Scientist: The target is a LuxR family transcriptional regulator from Pseudomonadota, and the site is a mostly helical patch on its surface.

Its sequence is: MNELAERPLFLNLSSPLSLREREVLRWSAQGKTSYEIGIILGLTERTINFHIAKSIMKLDASNKTHAVVKAVLLGLIVFA

The starting 75-residue minibinder is: SPDSNLTPRQRAAVESLAAQARVFARLEGVTTPEEAARVGREFVEMAFVYSGITSPEDRRIIRAALEPRLRRLAQ

How do they meet?

Colleague: The binder's first two helices cover the target from Arg46 to Met57, a stretch mixing charged, polar and hydrophobic side chains. All structures and binding effects here are computed, and none has been checked by experiment.

Scientist: With the start as our reference, what comes of swapping arginine 38 to phenylalanine and alanine 47 to arginine in helix 2?

Colleague: That ranks lower, so both swaps are dropped. The binder's Arg38 has no stable partner, while its Ala47 grazes the target's Phe50. Arginine may crowd that spot, but the variant cannot be placed reliably.

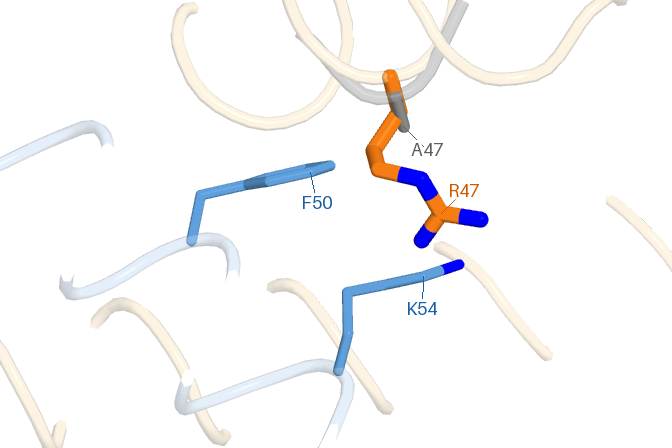
Alanine 47 to arginine, overlaid on the earlier pose near target Phe50 and Lys54, with the old side chain gray, the new orange and target residues blue. Throughout, dashed lines are the polar contacts of just the one model drawn; the discussion ignores those that don't recur across predictions.

Scientist: What about tyrosine 50 to glutamate in helix 2, with proline 68 to leucine in helix 3?

Colleague: Computed binding goes up, making this the reference. The tyrosine lies against the target's Phe50 and His51. Glutamate keeps the Phe50 contact and forms a salt bridge with target Lys54, perhaps outweighing repulsion from target Glu21. Position 68 makes no lasting contact, though its contribution cannot be separated.

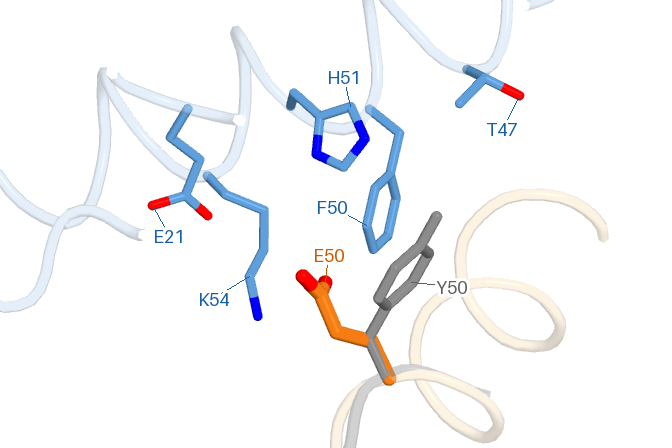
Tyrosine 50 to glutamate, with target Glu21, Phe50, His51 and Lys54.

Scientist: And asparagine 5 to serine, alanine 19 to serine and methionine 46 to aspartate?

Colleague: They are far inferior by the score, leaving no dependable pose. The binder's Asn5, in a loop, has no regular partner, and its Ala19 only brushes target Met57. Its Met46 rests on target Phe50, so putting a charge against that ring is a plausible cause.

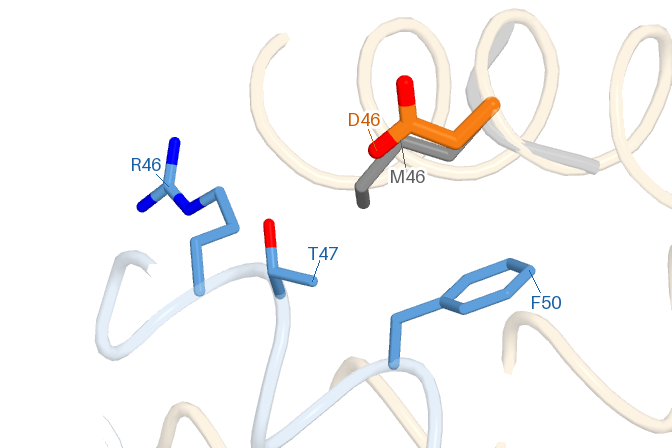
Methionine 46 to aspartate, overlaid on the earlier pose near target Arg46, Thr47 and Phe50.

Scientist: How does glutamate 28 to aspartate fare in helix 1?

Colleague: It is predicted to weaken binding greatly. The glutamate forms a salt bridge with target Arg46 and a hydrogen bond with target Asn49. Aspartate keeps the charge but is one carbon shorter, so reach probably matters, although the variant's placement is uncertain.

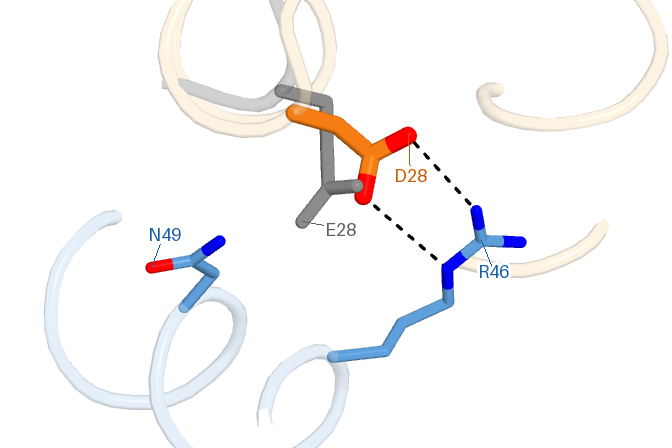
Glutamate 28 to aspartate, with target Arg46 and Asn49.

Scientist: And glutamate 50 to aspartate?

Colleague: It ranks far higher and becomes the reference. Both acids touch the target's Phe50, pair with its Lys54 and sit near its Glu21. The shorter chain may hold its charge in a better position, but the contacts alone don't explain the gain.

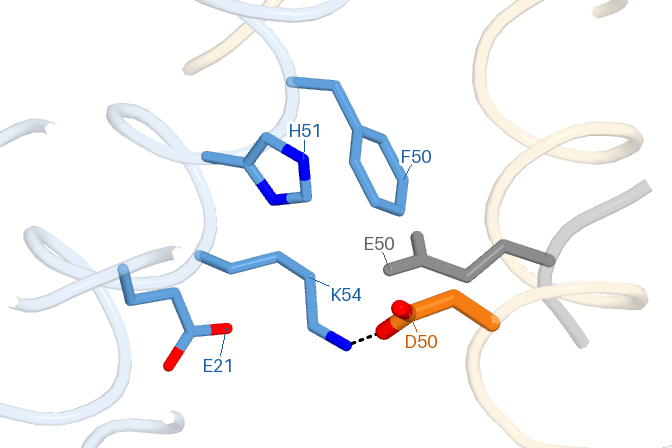
Glutamate 50 to aspartate, with target Glu21, Phe50 and Lys54.

Scientist: The next round combines alanine 25 to leucine, aspartate 50 to glutamate and serine 51 to aspartate. What happens?

Colleague: The model makes this more likely to bind, and all three carry forward. Binder position 51 gives up touching target Phe10 and takes over the bridge to target Lys54 from position 50. The binder's Gln20 gains a hydrogen bond to that lysine, and its Val39 meets target Arg46, while position 25 has no steady partner. These gains may offset the return to glutamate, but no swap is isolated.

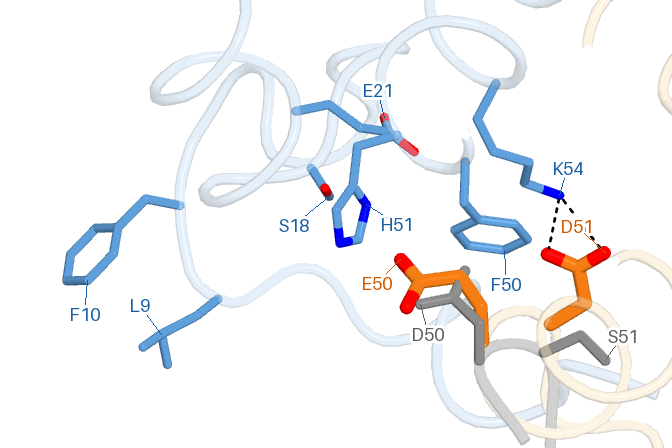
Aspartate 50 to glutamate and serine 51 to aspartate, with target Phe10, Glu21, Phe50 and Lys54.

Scientist: What of glutamine 20 to lysine with aspartate 58 to tyrosine?

Colleague: Computed binding goes down. Lysine still touches target Met57 but loses the hydrogen bond to target Lys54, which glutamine can accept and lysine cannot. Position 58, in helix 3, also loses a faint contact with target Met1.

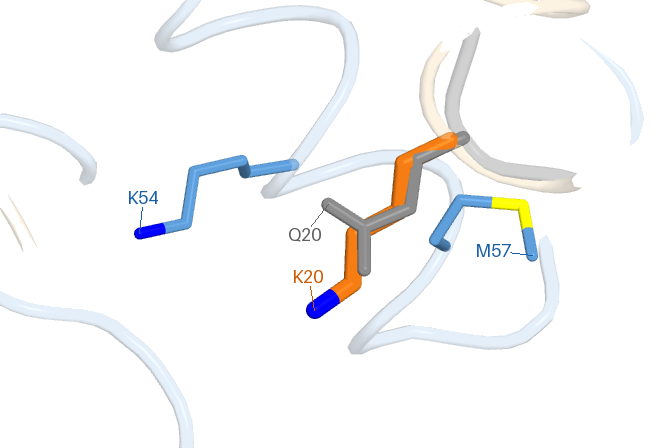
Glutamine 20 to lysine, with target Lys54 and Met57.

Scientist: Suppose we swap glutamate 42 to valine and, in a loop, isoleucine 53 to leucine?

Colleague: The design ranks far lower and sits differently. Position 42 trades its salt bridge with target Arg46 for contacts with the target's Val68, Val69 and Phe79, while position 53 leaves target Met1. The lost charge pair may help orient the binder.

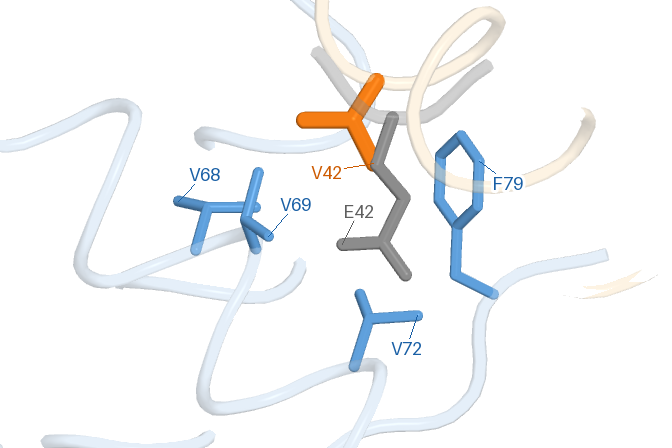
Glutamate 42 to valine, with the old binder overlaid on the new pose near target Val68, Val69 and Phe79.

Scientist: How about alanine 19 to lysine and leucine 27 to alanine, both in helix 1?

Colleague: Predicted binding weakens sharply. The leucine fits against the target's Asn49, Ile52 and Ala53, whereas alanine reaches only Asn49. The new lysine meets target Met57, but the binder's Val23, Phe24 and Val39 each lose some packing, suggesting a looser interface.

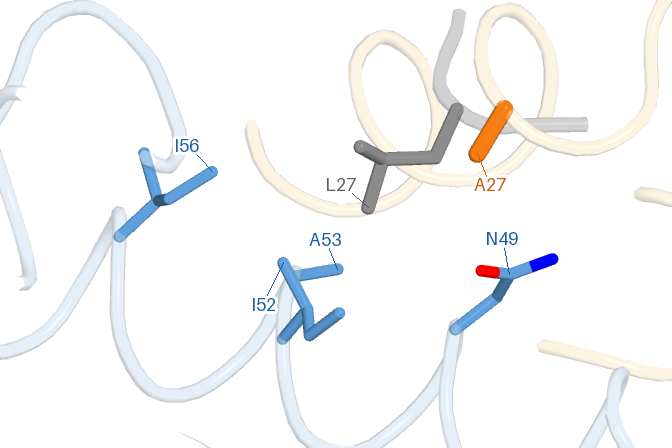
Leucine 27 to alanine, with target Asn49, Ile52 and Ala53.

Scientist: And leucine 27 to phenylalanine alone?

Colleague: By the score, it is far inferior. The ring keeps target Asn49 and Ile52 but misses Ala53, and the binder's Arg38 now lies near the like-charged target Arg46. Together with the previous round, this suggests the spot suits leucine's size and shape.

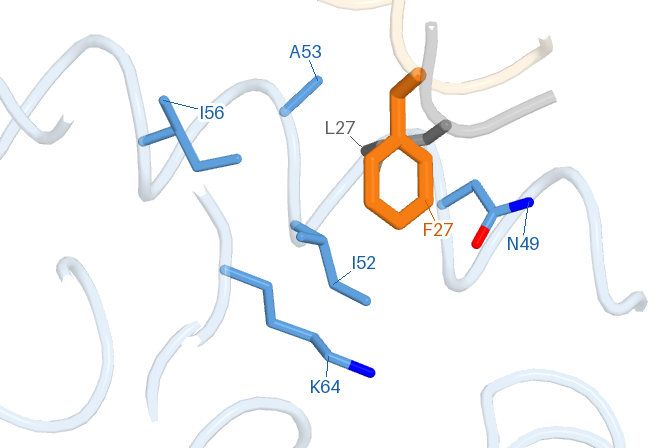
Leucine 27 to phenylalanine, with target Asn49, Ile52 and Ala53.

Scientist: What follows from methionine 46 to glutamine, glutamate 50 to asparagine and isoleucine 53 to leucine?

Colleague: That ranks lower, with a shifted pose. Both amides still touch target Phe50, while position 53 moves from the target's Met1 to its Leu9 and Phe10. Target Arg46 loses packing against binder Glu42 and has binder Arg38 nearby. Any of the swaps could be responsible.

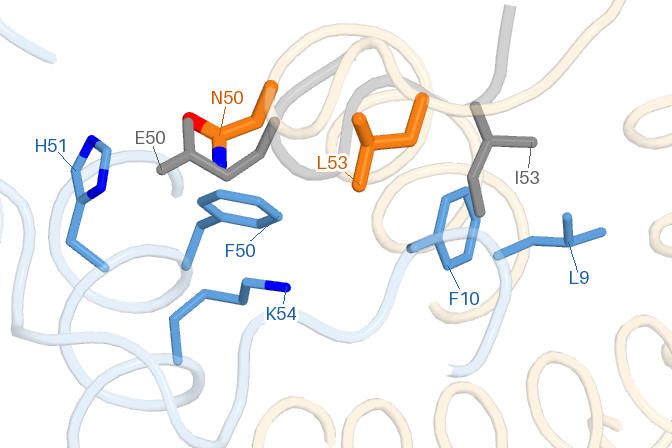
Glutamate 50 to asparagine and isoleucine 53 to leucine, with the old binder overlaid on the new pose near target Leu9, Phe10 and Phe50.

Scientist: Take phenylalanine 24 to methionine, glutamate 28 to leucine and glutamate 42 to valine. What then?

Colleague: Binding becomes much less likely, by the model. The phenylalanine spans the target's Arg46, Asn49, Phe50 and Ala53, and both glutamates pair with that arginine. Their replacements settle on another patch, including target Val69, Leu73 and Phe79, plausibly because those anchors are gone.

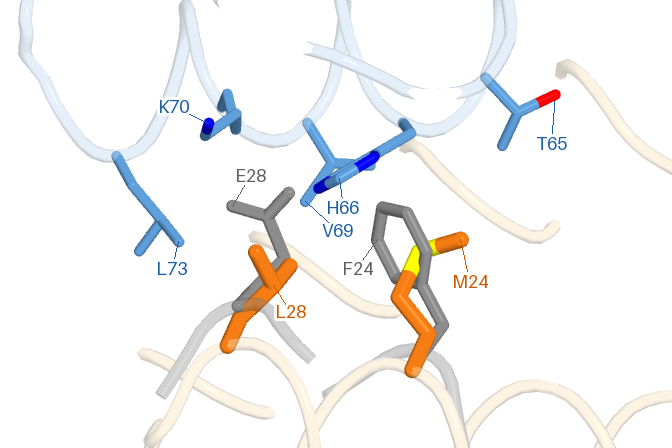
Glutamate 28 to leucine and phenylalanine 24 to methionine, with the old binder overlaid on the new pose near target Val69 and Leu73.

Scientist: What does phenylalanine 43 to isoleucine do in helix 2?

Colleague: Computed binding falls steeply. Either residue touches target Phe50, but binder Gln20 loses its hydrogen bond to target Lys54, and binder Glu28 shifts its packing from target Arg46 to Asn49. The broad aromatic ring may keep the surrounding interface aligned.

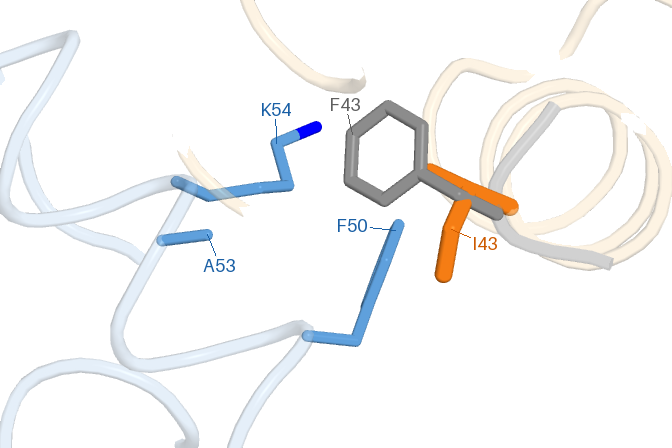
Phenylalanine 43 to isoleucine, with target Phe50, Ala53 and Lys54.

Scientist: And phenylalanine 43 to valine with methionine 46 to histidine?

Colleague: The pair ranks far lower. Both positions still meet target Phe50, but the binder again loses Gln20's hydrogen bond and Glu28's packing against target Arg46. Binder Glu50 moves clear of target Glu21, apparently without compensating. This fits a preference for phenylalanine, though histidine may contribute.

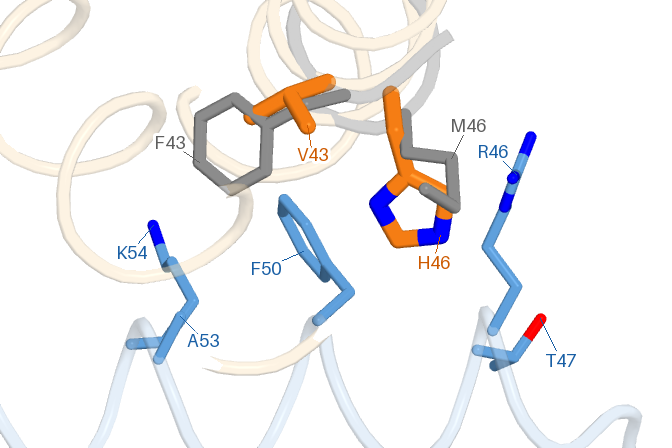
Methionine 46 to histidine and phenylalanine 43 to valine, with target Arg46, Phe50 and Lys54.

Scientist: How does arginine 26 to methionine compare, in helix 1?

Colleague: It ranks about level, so the reference stays. Methionine gives up a hydrogen bond to the backbone of target Ser62, suggesting that bond adds little.

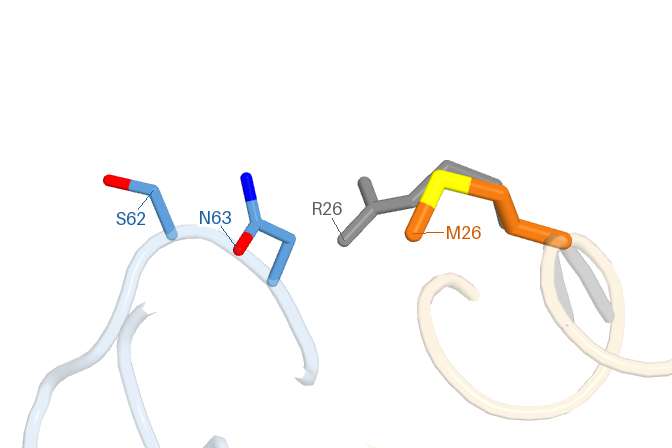
Arginine 26 to methionine, with target Ser62 and Asn63.

Scientist: And arginine 9 to glutamine with phenylalanine 24 to tyrosine?

Colleague: Computed binding is essentially unchanged, and neither is kept. Position 9 brushes target Leu9 instead of Met1. Tyrosine retains the target's Asn49, Phe50 and Ala53, although binder positions 24 and 42 stop packing against its Arg46. Keeping an aromatic ring may be enough.

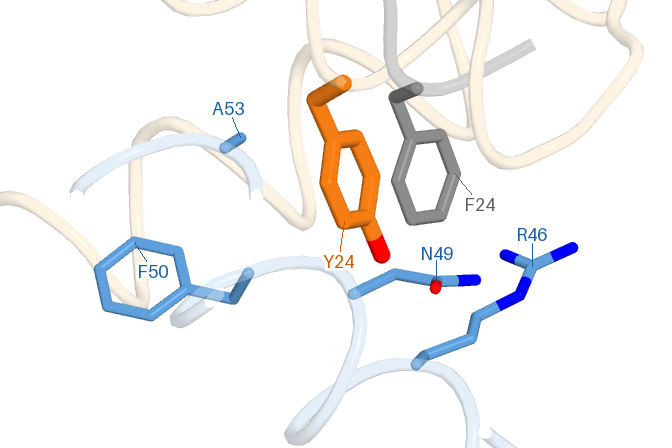
Phenylalanine 24 to tyrosine, with target Arg46, Asn49, Phe50 and Ala53.

Scientist: Which design is best overall?

Colleague: The sixth round's, which ranks far above the start and has a confidently predicted interface. Its net swaps are alanine 25 to leucine, tyrosine 50 to glutamate, serine 51 to aspartate and proline 68 to leucine.

Its sequence is: SPDSNLTPRQRAAVESLAAQARVFLRLEGVTTPEEAARVGREFVEMAFVEDGITSPEDRRIIRAALELRLRRLAQ

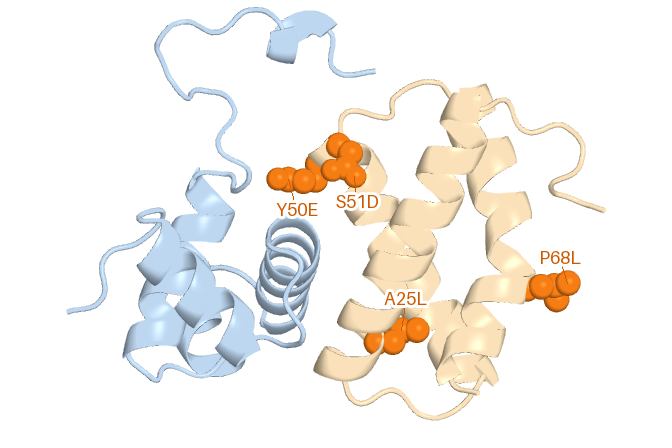
The final complex, with the target pale blue, the binder pale orange and side chains that differ from the start as orange spheres.

Scientist: So what does this target want from a binder?

Colleague: The predictions favor a closely fitted hydrophobic center. The binder's Phe43, Met46 and an aromatic residue at 24 surround target Phe50, while its Val23 and Leu27 cover the target's Ile52, Ala53, Ile56 and Met57.

Around that center, they favor acids facing the target's positive charges. Binder Glu28 and Glu42 pair with target Arg46, and an acid at binder position 50 or 51 pairs with target Lys54, supported by binder Gln20. Length matters, with glutamate preferred at 28 and aspartate at 50, at least while 51 is serine.

They argue against shortening the binder's Glu28, resizing its Leu27 or replacing its Phe43 with a smaller branched residue. Less directly, the combined swaps warn against charge at 46, lysine at 20 and removing the acids that face target Arg46.